# Minibinder variants against a Mycobacterium SDR family oxidoreductase

The target is an SDR family NAD(P)-dependent oxidoreductase from Mycobacterium.

Target sequence: MKGVCVITGGVGGMGFATASIVGREQFVVVSDISEQRLASGVAELRRQGIDCEGVVCDITDSDSASRLIGESNQHGTVTSVVHTAGVSPSMGDAERASCA

Starting binder sequence: MIVLRSRRDNVARYVDRDTGRRYTVRARNVAGNPVAVRIGDTLTVIWRSRRTGEIRRLTVDADEDTEIDIND

Co-folded model of the target and the binder:
Amino acid sequence: MKGVCVITGGVGGMGFATASIVGREQFVVVSDISEQRLASGVAELRRQGIDCEGVVCDITDSDSASRLIGESNQHGTVTSVVHTAGVSPSMGDAERASCA
Amino acid sequence: MIVLRSRRDNVARYVDRDTGRRYTVRARNVAGNPVAVRIGDTLTVIWRSRRTGEIRRLTVDADEDTEIDIND
Repeated sequence: MKGVCVITGGVGGMGFATASIVGREQFVVVSDISEQRLASGVAELRRQGIDCEGVVCDITDSDSASRLIGESNQHGTVTSVVHTAGVSPSMGDAERASCA
Repeated sequence: MIVLRSRRDNVARYVDRDTGRRYTVRARNVAGNPVAVRIGDTLTVIWRSRRTGEIRRLTVDADEDTEIDIND
């Protein structure tokens, strides 16, 4: 069974590159606060043959982050969460957000 | 699922919540922070080279506690 990799900021620079690499092996859920950027990034990943879904998520909002993980688990077991966004969670830190 | 436990200087420490295995990633000459992704029994570390701006990667076995040393 494929694992699932969740990538926050997954349609910007490092996140998109990570999704392109990992998506050859796993289902990828990419998240972004912008629905428009997300739709464009997902379309491009799918053109590359990558099995993926986009989830609009504000990682600074813990309810939004919890929904992201819940939706991601619908595709398989989440084995990694990768934070590539430059924006930290609502707690104001520049460090990673942890979703259970 | 692996989670980041700490990041200090150029060293990131992860734990796999399912197995208790620990991974340490030390990275030199990288731009920003590397990321680590568990894929099956492997760990893939992905980073941007500080010298070239290129995205680089390294895949290692993840079936035991592992220290990964990246010097780009």

All structures and binding changes described here are computational predictions, not experimental observations.

## The target helix around Ile21 and its surroundings

The binder with threonine in place of Ile46 and leucine in place of Arg48 is predicted to underperform the parent sequence, here the starting design, by a wide margin. Ile46 packs against target Met14, Thr18 and Ile21, while Arg48 only grazes Gly13 and Met14. The variant has no reliable pose. Threonine may cover this largely nonpolar surface poorly, but its effect is not isolated.

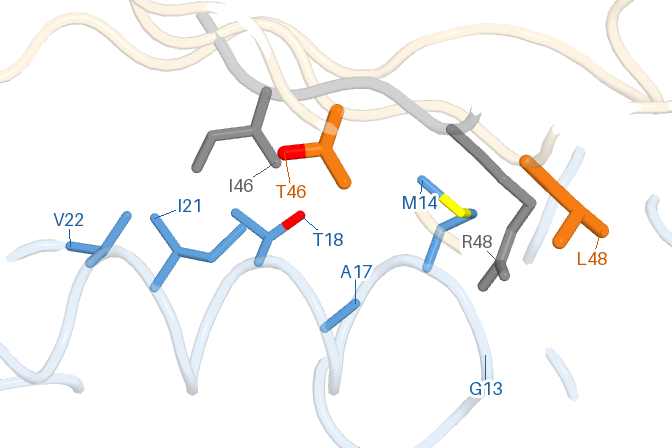
Thr46 and Leu48 near target Met14, Thr18 and Ile21, with old side chains gray, new ones orange and target residues blue. Here and below, any dashes link polar atoms that lie close in one sampled model; a bond that most other predictions lack is treated as absent in the text.

Carrying lysine in place of Ile39, leucine in place of Ile46 and methionine in place of Arg57, the binder is expected to bind far more weakly. In the parent, Ile39 rests on target Glu25 and Gln26, and Arg57 joins Ile46 against Ile21. Three helix contacts change at once, and no dependable placement emerges to distinguish their effects.

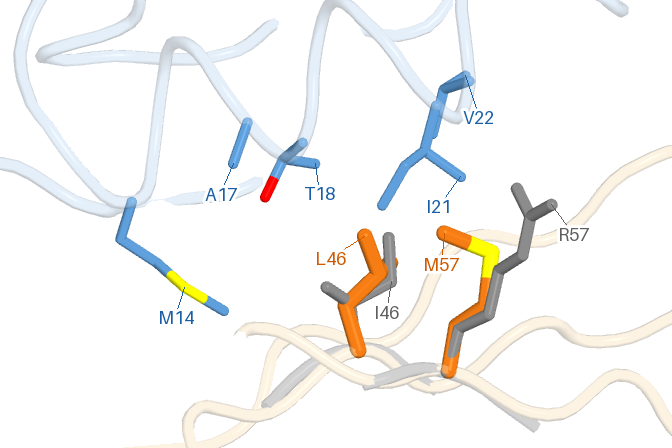
Leu46 and Met57, laid onto the parent's pose, near target Met14, Thr18 and Ile21.

## The central strands

For arginine in place of Ala36, the prediction is worse binding. Alanine on the binder's fourth strand lightly touches target Ser80 and Val82, whereas arginine forms a salt bridge with Glu95. The pose shifts and gains some packing on target Met14 and Val82, but binder Ile2 loses its backbone hydrogen bond to Thr79 and Val37 leaves Cys5. The ion pair apparently does not repay the rearrangement.

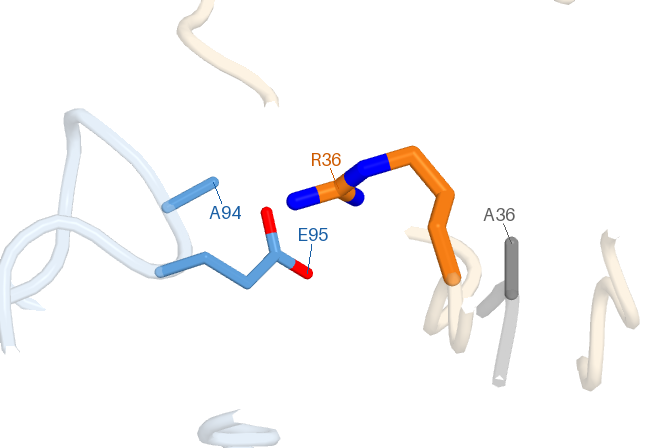
Arginine in place of Ala36, with target Ala94 and Glu95.

In silico, phenylalanine in place of Val37 with methionine in place of Ile46 should lower affinity. Val37 sits against target Cys5 and Val22; the ring keeps Val22 and trades Cys5 for Thr18, Ile21 and Val82, while Met46 adds Ala17. The binder moves, losing backbone hydrogen bonds from Ile2 to target Thr79 and from Arg38 to Thr79 and Ser80. The added bulk may displace it from the target strand.

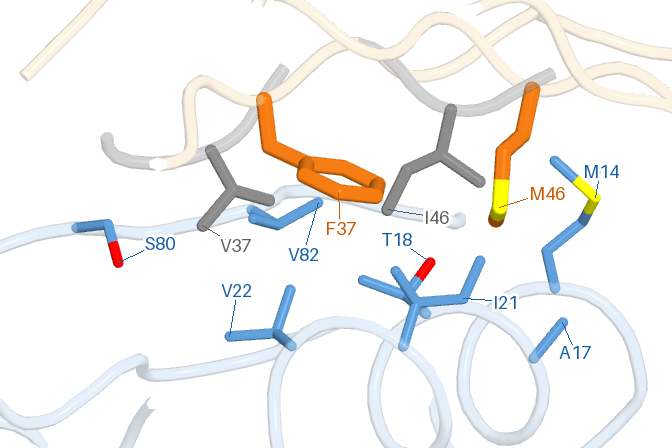
Phe37 and Met46 among target Met14, Thr18, Ile21, Val22 and Val82.

## The binder's first strand and nearby loop

The binder with isoleucine in place of Leu4 is predicted to roughly match the parent. Leucine has no persistent contact, and isoleucine just brushes target Ala94 and Glu95. Binder Met1 and Val35 gain packing, while two hydrogen bonds to target Thr79 and the contact with Cys5 disappear, changes that may cancel. The parent is retained.

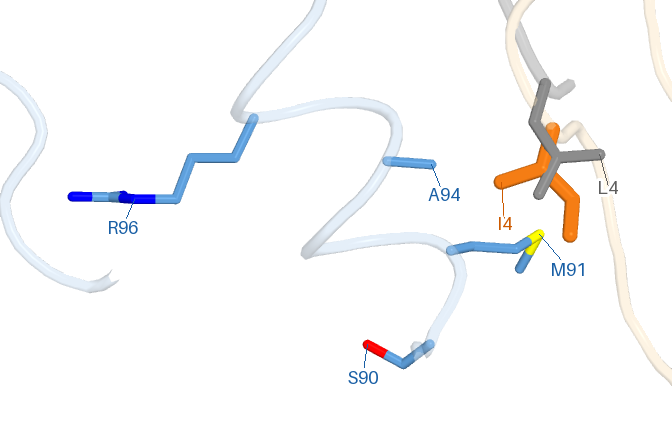
Isoleucine in place of Leu4, near target Met91, Ala94 and Arg96.

Carrying leucine in place of Ile2 and glutamate in place of Arg5, the binder is modelled as stronger than the parent. Leu2 preserves the backbone pairing with target Thr79, though not isoleucine's packing on Ser80, and neither residue at position 5 steadily touches the target. These contacts do not explain the gain. Both substitutions enter the parent sequence.

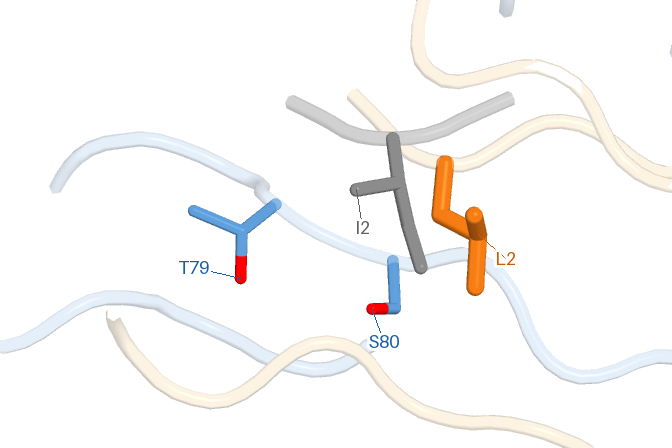
Leucine in place of Ile2, beside target Thr79 and Ser80.

The computed verdict on leucine in place of Arg17 is likely better binding. Arginine in this binder loop packs only on target Cys99, whereas leucine lies against Glu95, Arg96 and Cys99. Binder Val3 also gains packing on Val81 and Glu95. A compact nonpolar group plausibly suits the aliphatic parts of these helix side chains and avoids placing positive charge beside Arg96. Leu17 is carried forward.

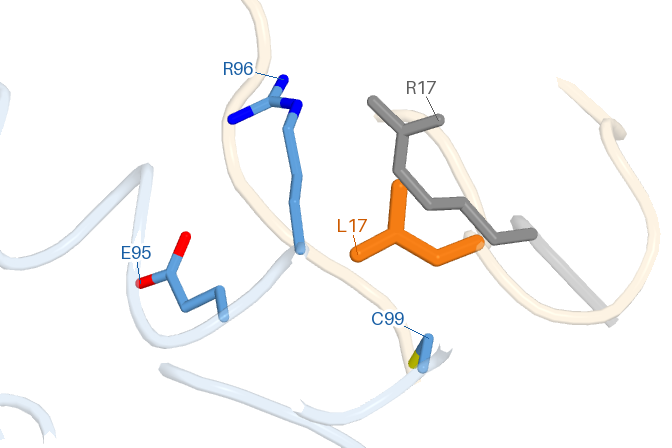
Leucine in place of Arg17, with target Glu95, Arg96 and Cys99.

## The periphery and the strand pairing

In silico, arginine in place of Glu67 should not appreciably alter affinity. Neither side chain on the binder's seventh strand makes lasting contact with the target, which probably explains why reversing the charge matters little. The parent keeps Glu67.

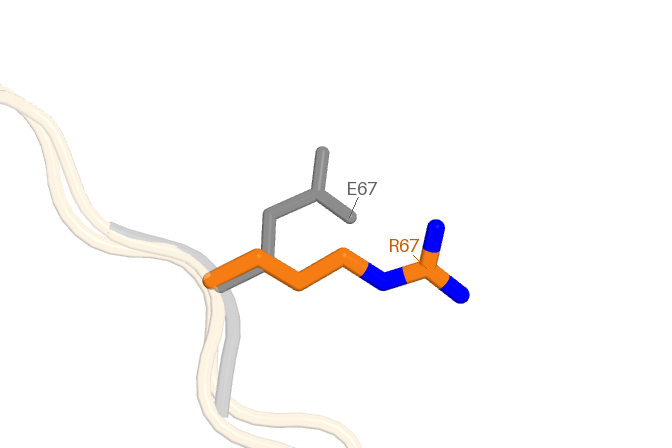
Arginine in place of Glu67, with no target residue close enough to draw.

The binder with isoleucine in place of Met1, valine in place of Leu2 and tyrosine in place of Arg38 is predicted to fall far short of the parent. Met1 spans target Val78, Thr79, Val81, Glu95 and Cys99; isoleucine gains Ser80 but loses Glu95. Val2 keeps leucine's contacts, now backbone bonds to Thr79 and Val81 and packing on Ser80. Tyr38 retains the backbone bond to Ser80 but not that to Thr79. Despite new packing by binder Leu4 and Val37, Ile39 leaves target Gln26 and Ile46 leaves Thr18. No single substitution can be blamed.

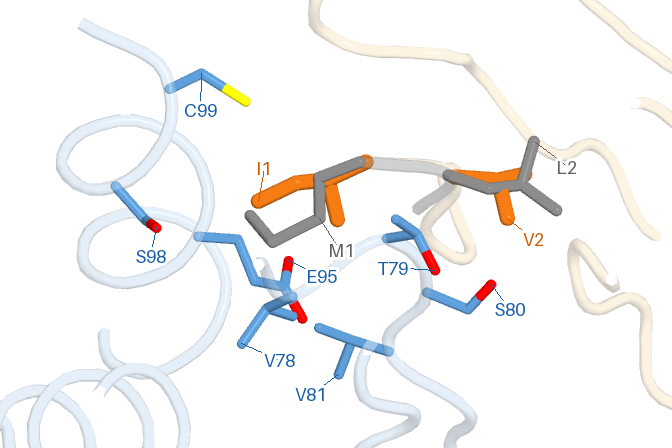
Ile1 and Val2 along target Val78 to Val81, near Glu95 and Cys99.

Carrying valine in place of Pro34, the binder is expected to bind much as the parent does. This loop position has no stable contact with either residue, and the only loss is binder Arg38's packing on target Thr79. The substitution is not kept.

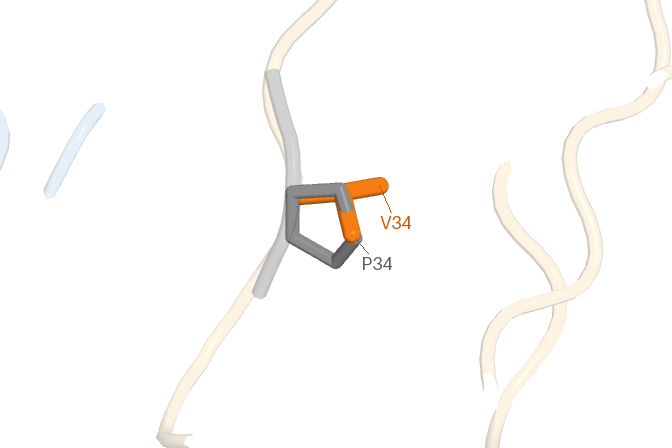
Valine in place of Pro34, with no target residue within drawing range.

For lysine in place of Leu2, isoleucine in place of Val37 and phenylalanine in place of Ile46, the prediction is much worse binding. The parent residues respectively pair with the target strand, meet Cys5 and Val22, and cover Met14, Thr18 and Ile21. The variant cannot be placed with confidence, so crowding by the larger side chains remains a conjecture.

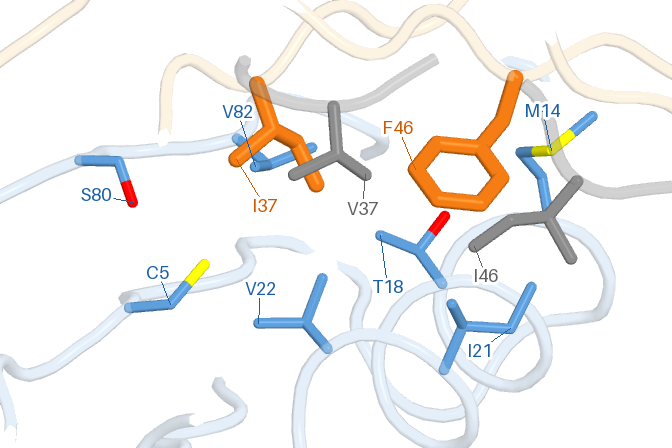
Ile37 and Phe46 near target Cys5, Met14, Thr18, Ile21 and Val22.

In silico, valine in place of Leu2, aspartate in place of Leu17 and leucine in place of Val37 should together lower affinity sharply. Positions 2 and 17 lose all steady contact, and Leu37 keeps target Val22 but exchanges Cys5 for Val82. The pose shifts, and binder Met1 leaves Val78, Glu95 and Cys99. Aspartate seems a poor replacement for leucine's nonpolar packing, although it is not tested alone.

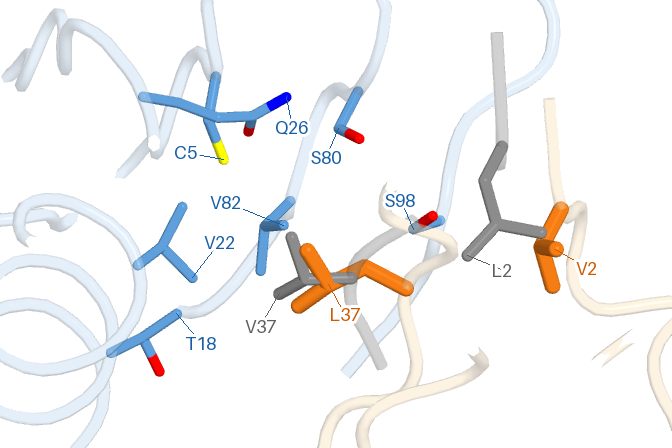
Leu37 and Val2, with target Cys5, Val22, Ser80 and Val82.

The binder with serine in place of Leu2 is predicted to underperform the parent severely. Serine retains the backbone bond to target Thr79 but loses the bond to Val81 and the packing on Ser80, and binder Val3 also leaves Val81. A larger aliphatic side chain may help hold the paired strands together, even though the hydrogen bonds belong to the backbone.

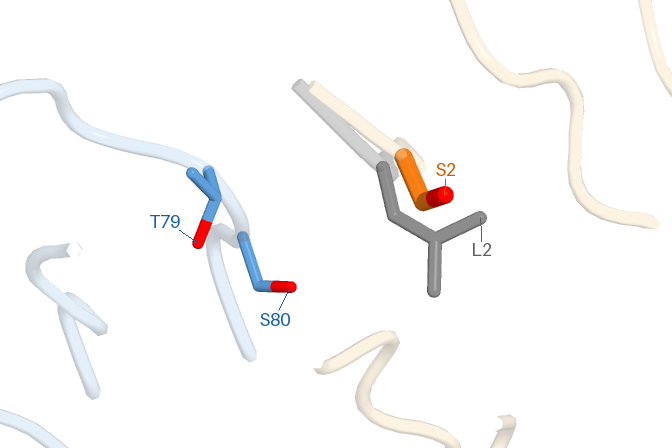
Serine in place of Leu2, beside target Thr79 and Ser80.

## The flanking strands and loops

Carrying serine in place of Arg57, the binder is modelled as weaker than the parent. Arginine on the sixth strand packs on target Ile21, presumably through its aliphatic stem, and serine appears too short to do so. Binder Met1, Leu2 and Val3 also lose their contacts with target Val81, suggesting an effect across the interface.

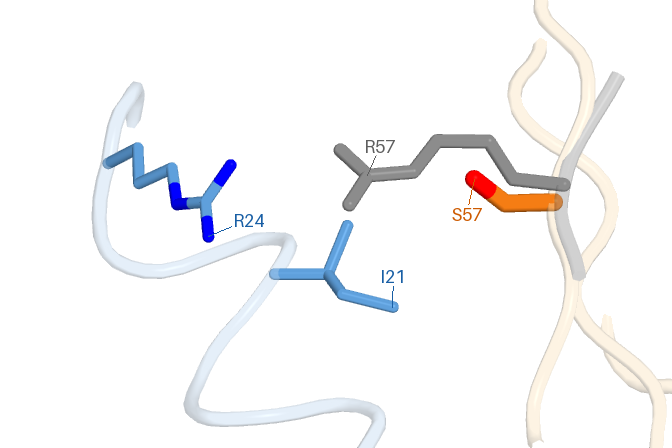
Serine in place of Arg57, near target Ile21 and Arg24.

The computed verdict on arginine in place of Ala31, lysine in place of Arg38 and arginine in place of Glu67 is likely better binding. Positions 31 and 67 have no steady contact before or after. Lys38 keeps the backbone bonds to target Thr79 and Ser80, without arginine's packing on Thr79. Arg67 alone made little difference, which points to the other substitutions or the combination, but the contacts offer no mechanism. All three join the parent sequence.

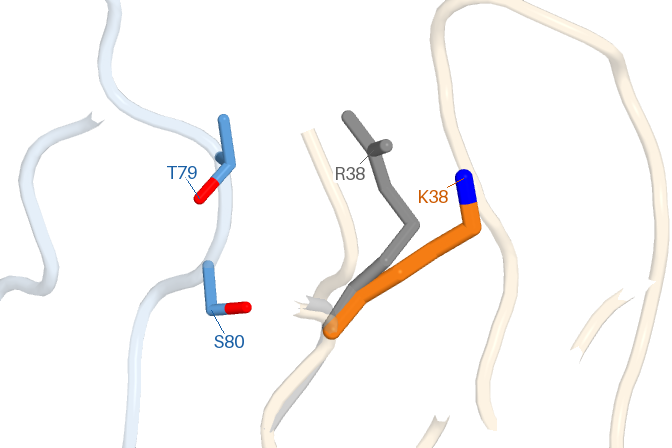
Lysine in place of Arg38, with target Thr79 and Ser80.

In silico, glycine in place of Glu5, phenylalanine in place of Asn33 and methionine in place of Arg57 should reduce affinity greatly. Gly5 gains a marginal contact with target Ala94, Phe33 loses asparagine's light touch on Met14, and Met57 still packs on Ile21. The pose shifts, taking binder Met1 off Glu95 and Cys99 and Val3 off Val81. Glycine may loosen the first strand, but the causes are not separated.

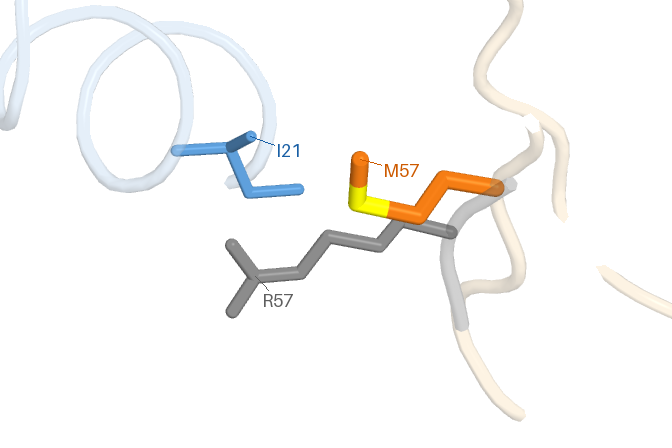
Methionine in place of Arg57, against target Ile21.

The binder with arginine in place of Leu17 is predicted to underperform the parent by a large margin. Leucine's packing on target Glu95, Arg96 and Cys99 dwindles to glancing contact with the latter two, and binder Val3 loses Val81. This mirrors the earlier opposite substitution and supports a preference for leucine here.

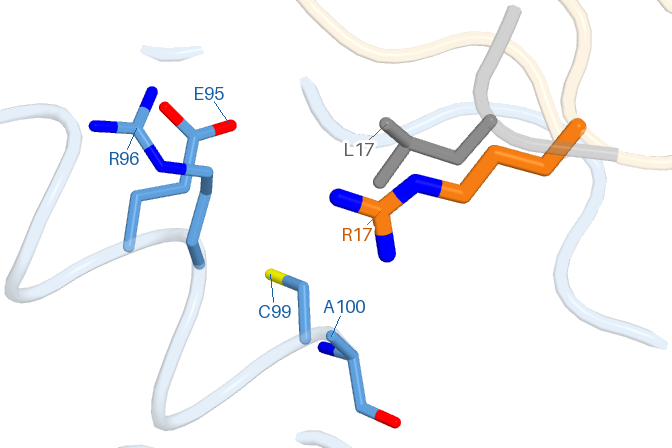
Arginine in place of Leu17, near target Glu95, Arg96 and Cys99.

## The complete interface

The best design carries Leu2, Glu5, Leu17, Arg31, Lys38 and Arg67. It has a confidently modelled interface and is predicted to bind far better than the starting design.

Final binder sequence: MLVLESRRDNVARYVDLDTGRRYTVRARNVRGNPVAVKIGDTLTVIWRSRRTGEIRRLTVDADEDTRIDIND

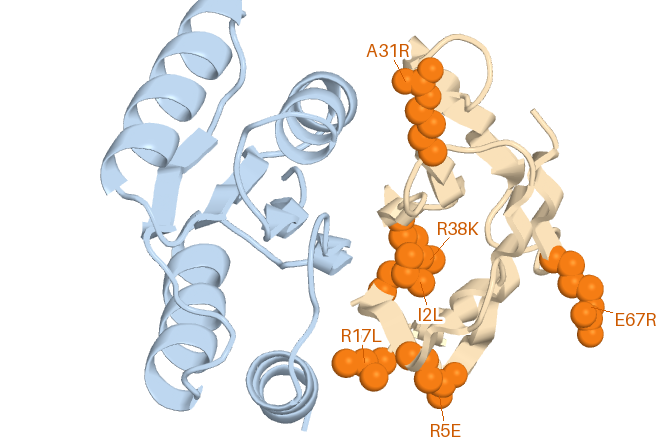
The final complex, with the target pale blue, the binder pale orange and side chains that differ from the start as orange spheres.

The predictions favor backbone hydrogen bonds from binder positions 2 and 38 to the target strand at Thr79 to Val81, with leucine at 2 and, in the best design, lysine at 38. Nonpolar Met1, Val3 and especially Leu17 cover the neighboring patch formed by target Val81, Glu95, Arg96 and Cys99.

Along the other target helix, the favored design keeps aliphatic side chains: Val35 at Met14, Val37 at Val22 and nearby Cys5, Ile39 at Glu25 and Gln26, Ile46 at Thr18 and Ile21, and Ile55 at Ala17. Binder position 57 appears to need a side chain long enough to reach target Ile21.

The predictions disfavor serine at binder positions 2 and 57, and arginine at 17 and 36, even where it offers a salt bridge. Every variant replacing Val37 or Ile46 also fares worse, although always with other substitutions present. Added contacts appear to be of little value when they move the binder off its strand pairing.